# Shaping a minibinder against a mite transglutaminase domain

The target was a transglutaminase C-terminal domain-containing protein from the mite Leptotrombidium deliense, and the sequence used may represent a single domain. The site was the exposed edge of a β-sheet, together with the adjoining face and nearby loops.

Target sequence: MRTISIEAVMLLGETIYRVDERIFLKTSELLILAPKAVKYNSKFNVIVKFKNPLNQTLKNCRISAEGIGIKRKVVKLSDVTASATEKITLRLSSKHYGLETIVITLHNDLLKEIVGHVHVQVKGQKRNKIVMYKKSNKGLPSSVTTAMR

Starting binder, 92 residues: RRRVVDVRFRLDDDPRAVETARFPVSSRREFLQAMLELLGRFSARAFGVPFDPARYDLDDPSEVVAPNGLFGREDLAVFERIWREFDEAERR

Co-folded model of the target and the binder:
């Protein structure tokens, strides 16, 4: 959310009075619709709706999607005209079992960032590697790397 | 006694977006009008979206419709608070 700082000073004779205030710019919320549950590593749609609250066109718009199991995705949008409602569909997949939280950000020049999220339950279809051991070529097991302190 | 008010508006995430005004003020109405004029210049500089302060009814701010959609009656309430602070300080 973008803010405007106001510094106001009144001079009355030799006396100075100061008041500091702040204005918060208006914004709108993202409406995000997604399946309640999806299969691991399977494509699914996330619908994002946004109403431009201004009587001005929003320029340089793009939507990004992020999550623990989500490869970050960025989609450029056409300009969003005054008071228009825009709808975009993102095709995503998750490699994170359980509750995936997908963070959606609408970027634009004027309002900057409008952030929302949605929860999707990611269920396993098949588990290939229940017990896996990986070893380093340097022969040091158990992540005893000194960088872990 | 003459009251002179010096005001600076600054966009917090873009320090190049600044507007200032210095004006004498003798009444609440004069103060609010000057603040709206400054807000209009600031909006044009910071967002490319000017507005006409004459479209505000300072006696009934509930009817305020911001021409550019960025500002409304909550912002006038901020200006009212500043005026009240100055007016109360002078009365002491």
């Amino acid at each position: 959310m973008r803010t405007i700082s106001i510094e106001a000073v009144m001079l009355l004779g030799e006396t100075i009075y100061r008041v500091d205030e702040r204005i918060f710019l208006k914004t709108s919320e993202l409406l995000i619709l997604a399946p309640k549950a999806v299969k691991y590593n399977s494509k699914f749609n996330v619908i994002v709706k946004f109403k431009n609250p201004l009587n001005q066109t929003l320029k340089n718009c793009r939507i990004s999607a992020e999550g623990i199991g989500i490869k970050r995705k960025v989609v450029k949008l056409s300009d969003v005209t005054a008071s228009a409602t825009e709808k975009i569909t993102l095709r995503l997949s998750s490699k994170h079992y359980g509750l995936e939280t997908i963070v959606i950000t609408l970027h634009n020049d004027l309002l900057k960032e409008i952030v929302g999220h949605v929860h999707v339950q990611v269920k396993g279809q098949k588990r290939n590697k229940i017990v896996m051991y990986k070893k380093s070529n340097k022969g040091l097991p158990s992540s005893v790397t000194t960088a872990m302190r | 006694r003459r009251r002179v008010v010096d005001v600076r508006f600054r966009l917090d995430d873009d320090p190049r977006a600044v507007e200032t005004a210095r004006f004498p003020v003798s009444s609440r109405r004069e103060f609010l009008q000057a603040m709206l004029e400054l807000l209009g210049r600031f909006s044009a500089r910071a967002f490319g979206v000017p507005f006409d302060p004459a479209r505000y009814d300072l006696d009934d701010p509930s009817e305020v419709v911001a021409p550019n959609g960025l500002f409304g009656r909550e912002d006038l309430a901020v200006f009212e608070r500043i005026w009240r602070e100055f007016d109360e300080a002078e009365r002491r």

All structures and binding changes described here were computational predictions, not experimental observations.

Initially, the binder's strand 1 paired with the target strand running from Thr3 to Leu11. The binder's helix 2 lay across the target's Tyr17, Val19, Glu21 and Ile23, and its strand 4 approached the target's Leu25 and Leu54. Each round changed the working design, the best binder so far, and was judged against it.

## The paired strand and the surrounding loops

Round 1 combined F9L, D14N, L70I and F79V, and ranked level with the starting design. The binder's Leu9 kept contact with the target's Ile6 but not Ile4, while its shorter Val79 lost the target's Ile6 and Ile23. Its Ile70 only grazed the target's Leu54. New contacts, including one from binder Ile82 to target Ile6, may have compensated. The changes were not kept.

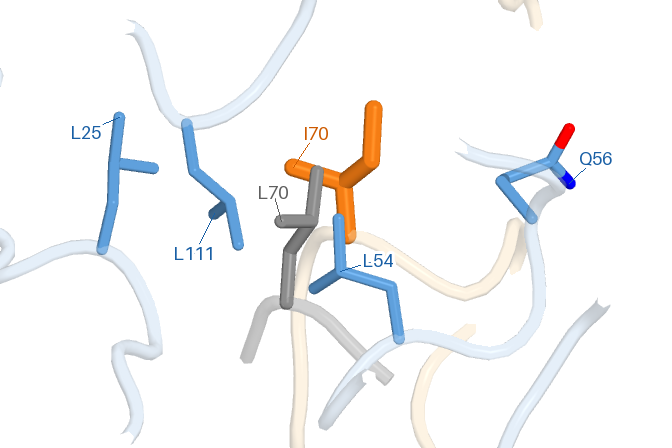
L70I is shown with the old side chain in gray, the new one in orange, and target residues Leu25, Leu54, Gln56 and Leu111 in blue. Each close-up shows one of several predicted models, with close polar atoms joined by dashes; the description keeps to bonds found in a majority of the models.

Round 2 made the single change S62V, which was expected to enhance affinity and entered the working design. Neither side chain at this position in the binder's strand 3 touched the target consistently, so the contacts did not explain the gain. Valine favors β-strands and may have steadied the binder's fold.

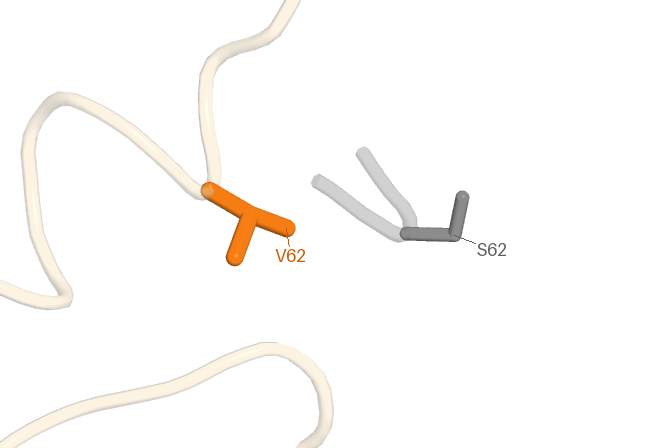
S62V is shown with the old binder overlaid on the new pose and no target residue near enough to draw.

Round 3 paired D6P with L70Y and scored far below the working design. The binder's Tyr70 exchanged contacts with the target's Leu54 and Gln56 for a backbone hydrogen bond to its Lys26. The binder's Pro6 still bonded to the target's Val9, but the preceding stretch of strand 1 lost contacts with target Met10, Leu11 and Leu12. Both changes were discarded.

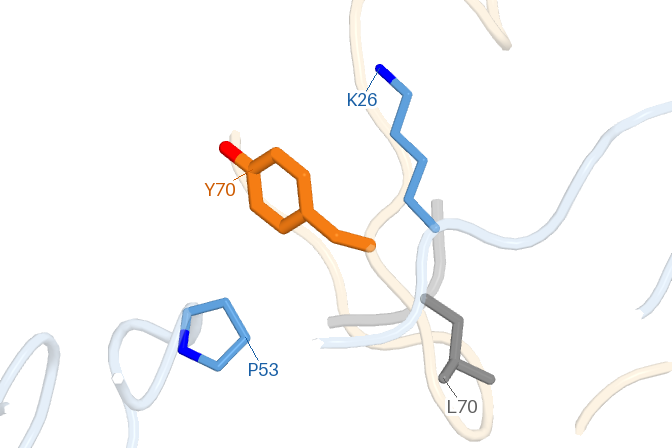
L70Y is shown near the target's Lys26 and Pro53, with the old binder overlaid on the new pose.

In round 4, D6P alone ranked lower than the working design and was dropped. The same contacts disappeared, including the backbone bond from binder Val4 to target Leu11. Proline lacks an amide hydrogen and restricts the backbone, so it probably frayed the strand pairing. The milder penalty suggested that L70Y had added to the previous round's loss.

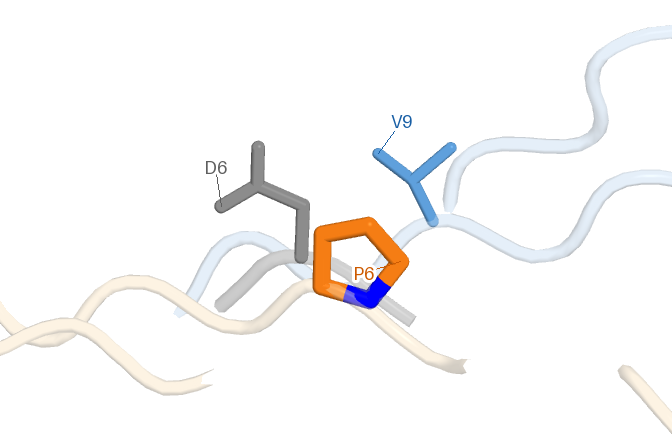
D6P is shown beside the target's Val9.

Round 5 joined D6P to E85R and was inferior by the score, so neither was retained. The binder's Arg85 rested against the target's Val19, as glutamate had. Strand 1 lost the same contacts again, which pointed to the proline as the likely cause.

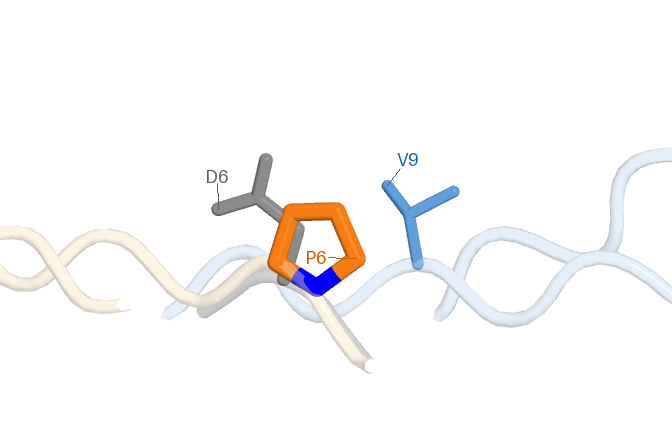
D6P is shown with the target's Val9.

Round 6 tried A54R, which left predicted affinity essentially unchanged and was not adopted. This binder loop position made no lasting target contact with either side chain. Elsewhere, the binder's Phe47 and Leu70 released the target's Leu25 and Leu54, respectively, at no evident cost.

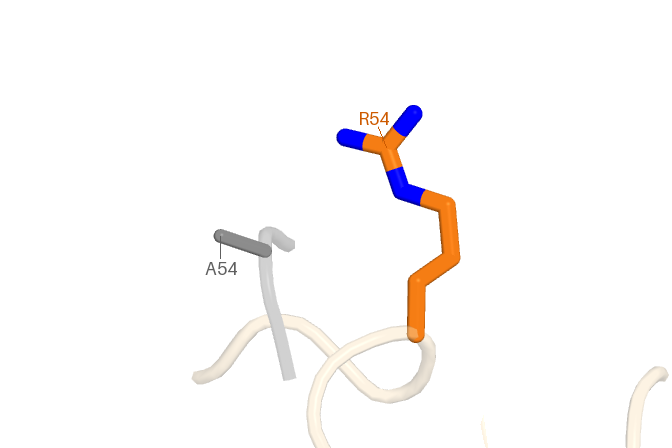
A54R is shown with the old binder overlaid on the new pose and no target residue within drawing range.

## Helix 2 and the sheet face

Round 7 introduced F9L, D13Q, R81Y and F86M, which together were expected to reduce affinity. The binder's Gln13 and Tyr81 gave up salt bridges to the target's Arg2 and Glu21, although Gln13 gained hydrogen bonds. The binder's Met86 lost the target's Val9 and Tyr17, while its Leu9 preserved the contacts of phenylalanine. Lost charge pairing was a plausible cause, but no change was isolated, and none was kept.

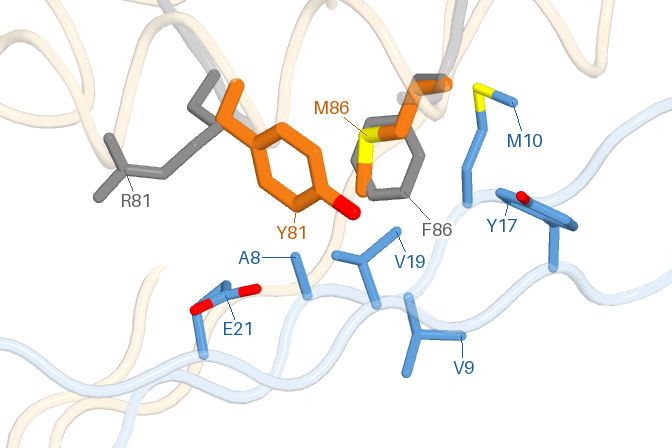
F86M and R81Y are shown against the target's Ala8, Val9, Met10, Tyr17, Val19 and Glu21.

The changes of round 8, R3L, R10S, R55L and A66S, scored below the working design and were set aside. The binder's Ser10 maintained the backbone bond to the target's Ser5 but could not form arginine's salt bridge with its Glu7, which binder Arg8 took over. The binder's Leu3 no longer reached the target's Leu12. Positions 55 and 66 had little contact before or after, so the weakened strand 1 contacts seemed the likelier explanation.

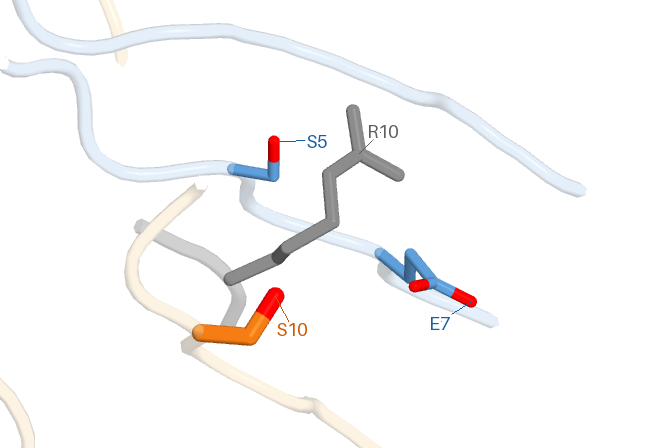
R10S is shown near the target's Ser5 and Glu7.

Round 9 tested D6K with I82N, and the pair ranked lower. The binder's Lys6 preserved the backbone bond to the target's Val9. Its Asn82 still touched the target's Val19 but lost Glu21, and neighboring helix residues released the target's Ile6 and Ile23. A polar amide probably suited this largely hydrophobic patch poorly. The working design stood.

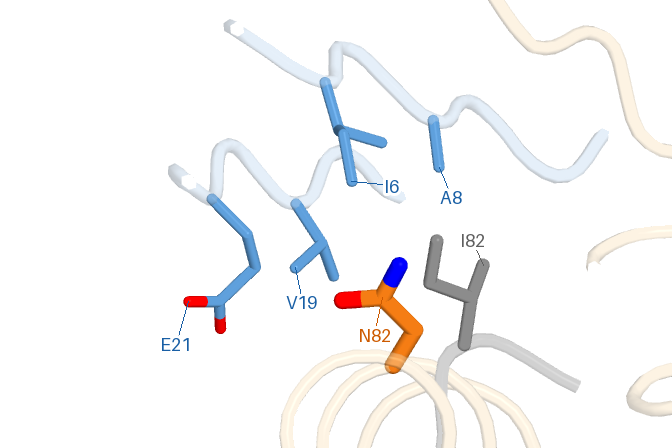
I82N is shown among the target's Ile6, Ala8, Val19 and Glu21.

## Strand 4, its loop and the flanking contacts

Round 10 combined S43I with L70Y and scored above the working design, so both were carried forward. The binder's Tyr70 again made a backbone bond to the target's Lys26, but now also nestled among its Lys26, Thr27, Pro53, Leu54 and Leu111. In helix 1, the binder's Ile43 brushed the target's Ile4 and Leu25, where serine had made no regular contact. The large ring apparently filled a pocket between the target's strand and loops. Given round 3, its value seemed to depend on context, and neither change could take sole credit.

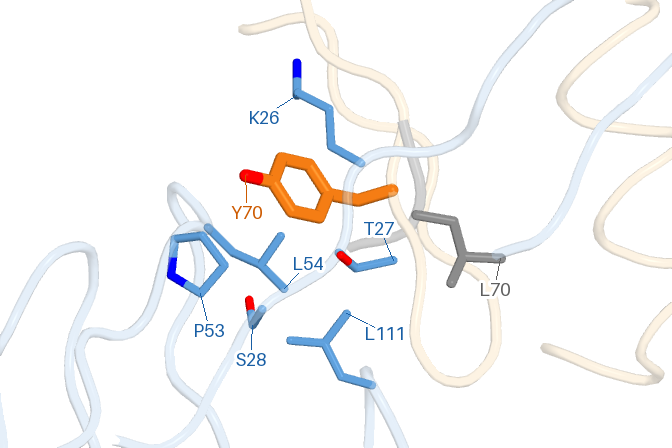
L70Y is shown among the target's Lys26, Thr27, Ser28, Pro53, Leu54 and Leu111, with the old binder overlaid on the new pose.

Round 11, comprising R10Q, R55L, D75Q and F86D, was expected to reduce affinity and was rejected. The binder's Gln75 lost the salt bridge to the target's Lys26. Its Asp86 gained a hydrogen bond involving the backbone at target Tyr17 but abandoned target Ala8, Val9 and Val19. The binder's Gln10 kept its strand pairing, while its Leu55 drew away from target Gln56. Both the lost salt bridge and a charge on a hydrophobic surface could have contributed.

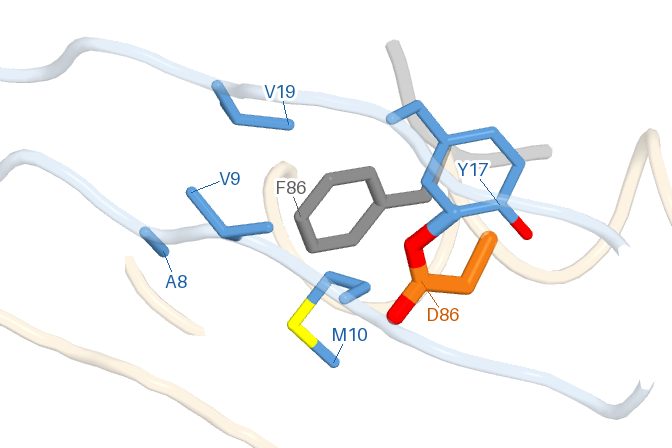
F86D is shown against the target's Ala8, Val9, Met10, Tyr17 and Val19.

In round 12, P67R alone ranked far lower and was discarded. The binder's Pro67 had rested against the target's Lys112, whereas arginine merely skimmed its Asn55, and several other contacts shifted. Proline may have held the loop before strand 4 in shape, and a positive charge may also have been unwelcome near the lysine.

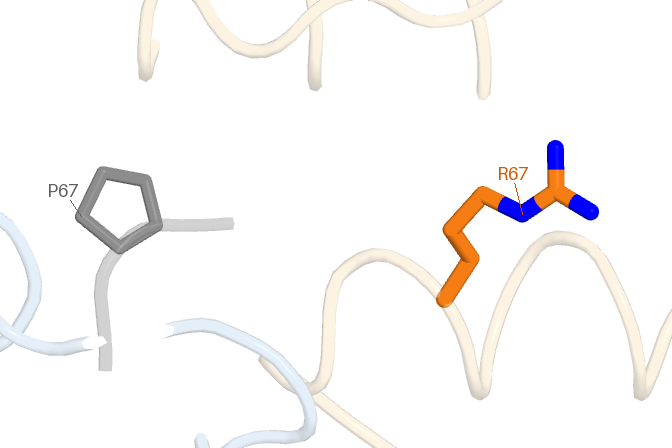
P67R is shown with the old binder overlaid on the new pose and no target residue close enough to appear.

Round 13 brought together L11F, R55H, P61A and V78E, and was inferior by the score. The binder's Phe11 gained contact with the target's Arg2, Ile4 and Leu25, His55 stayed against the target's Gln56, and Ala61 lost a marginal contact. The binder's Glu78 touched the target's Glu21 and Ile23 as valine had, but placed like charges together. That repulsion may have outweighed the added contacts. None of the changes was kept.

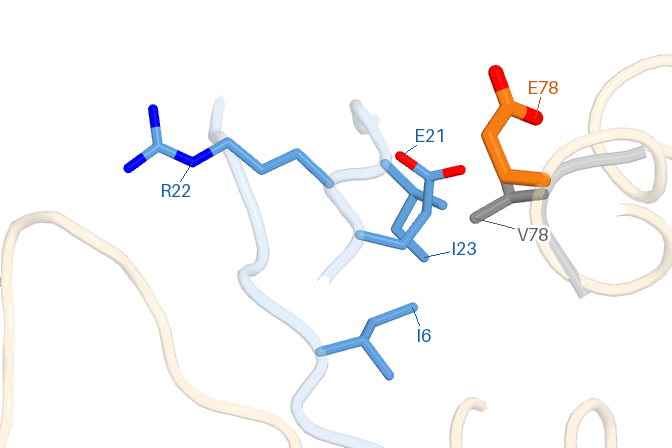
V78E is shown near the target's Ile6, Glu21, Arg22 and Ile23.

Round 14 made R8T, R55T, A66S and E85A, which were expected to reduce affinity greatly and were dropped. The binder's Thr8 kept the backbone bond to the target's Glu7 but lost arginine's additional contact with it. Binder Thr55 and Ser66 fell out of contact, while Ala85 still met target Val19. The binder's Asn68 also lost its backbone bond to target Leu111 and turned toward target Arg2. This suggested a displaced loop, though the responsible change remained uncertain.

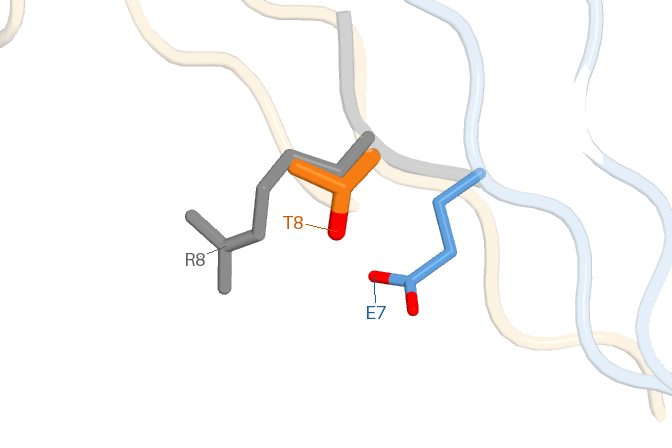
R8T is shown beside the target's Glu7.

## The helix and strand on either side of the interface

Round 15 tried I82M with F86M and scored about even with the working design, which was left unchanged. The binder's Met86 retained only the target's Met10 from phenylalanine's broad footprint. Its Met82, however, kept isoleucine's contacts and extended to the target's Ala8. One flexible hydrophobic side chain may have covered some of the surface that the other vacated.

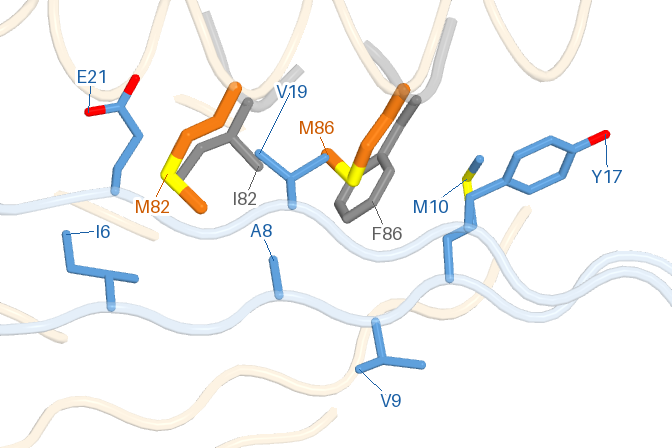
I82M and F86M are shown against the target's Ile6, Ala8, Val9, Met10, Tyr17, Val19 and Glu21.

Round 16 introduced P24Y, E63L, G72E and E85R, and the result was superior by the score, becoming the working design. The binder's Glu72 formed a salt bridge with the target's Lys26, which glycine had only grazed, and also touched its Leu54. Binder Leu63 surrendered glutamate's hydrogen bonds to target Asn55 and Gln56. Binder Tyr24 stayed clear of the target, and Arg85 remained against target Val19. The new charge pair was a plausible source of the gain, but was not tested alone.

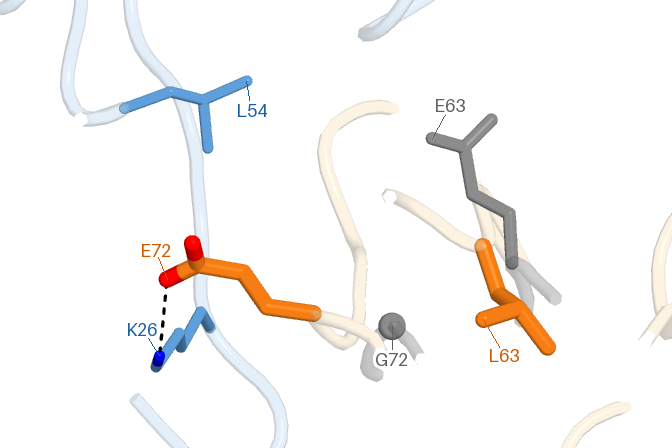
E63L and G72E are shown with the target's Lys26 and Leu54, with the old binder overlaid on the new pose.

Round 17 combined F9A, Y70L, F71L and A89R, and scored far below the working design. The binder's Ala9 lost its hold on the target's Ile4 and Ile6. Its Leu70 kept the backbone bond to target Lys26 but released target Thr27, Ser28, Leu54 and Leu111, and its Leu71 scarcely reached target Ile23 and Leu25. Binder Arg89 added contact with target Leu12. Removing the aromatic rings together probably left the interface poorly filled, and the changes were rejected.

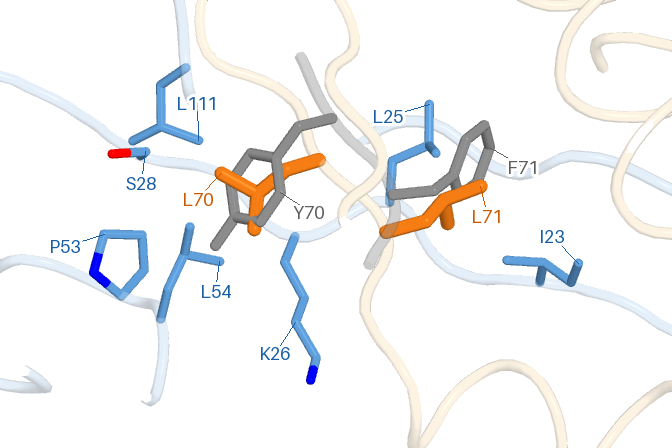
Y70L and F71L are shown among the target's Ile23, Leu25, Lys26, Ser28, Pro53, Leu54 and Leu111.

## What the target favors

The best design came from round 16 and carried P24Y, S43I, S62V, E63L, L70Y, G72E and E85R. It ranked far higher than the start, and its interface was predicted with confidence.

Final binder: RRRVVDVRFRLDDDPRAVETARFYVSSRREFLQAMLELLGRFIARAFGVPFDPARYDLDDPVLVVAPNGYFEREDLAVFERIWRRFDEAERR

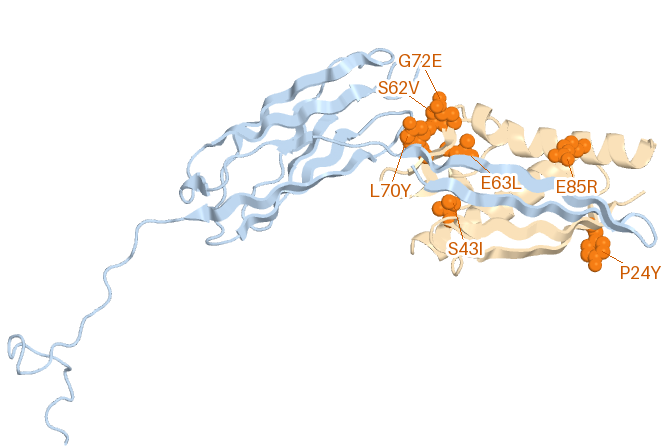
The final complex is shown with the target in pale blue, the binder in pale orange, and side chains that differ from the start as orange spheres.

The predictions favored an unbroken binder strand 1, paired through its backbone with the target's Thr3 to Leu11. They also favored hydrophobic cover for the sheet face: binder Phe9 over target Ile4 and Ile6, Phe71 over target Ile23 and Leu25, and Ile82 and Phe86 around target Ala8 and Val19. Leucine at 9 and paired methionines at 82 and 86 were tolerated in some combinations.

Toward the target's loops, the preferred binder had Val62, Pro67 and a tyrosine at 70 seated near target Pro53, Leu54 and Leu111. Complementary charges lined the rim, with binder Glu72 and Asp75 facing target Lys26, Asp13 facing target Arg2, and Arg81 facing target Glu21.

The clearest changes to avoid were proline at binder position 6 and arginine at 67, each unfavorable alone. Evidence from combined changes also argued against polar residues at 82 or 86, an acid at 78, and shrinking the aromatic side chains at 9, 70 and 71 together.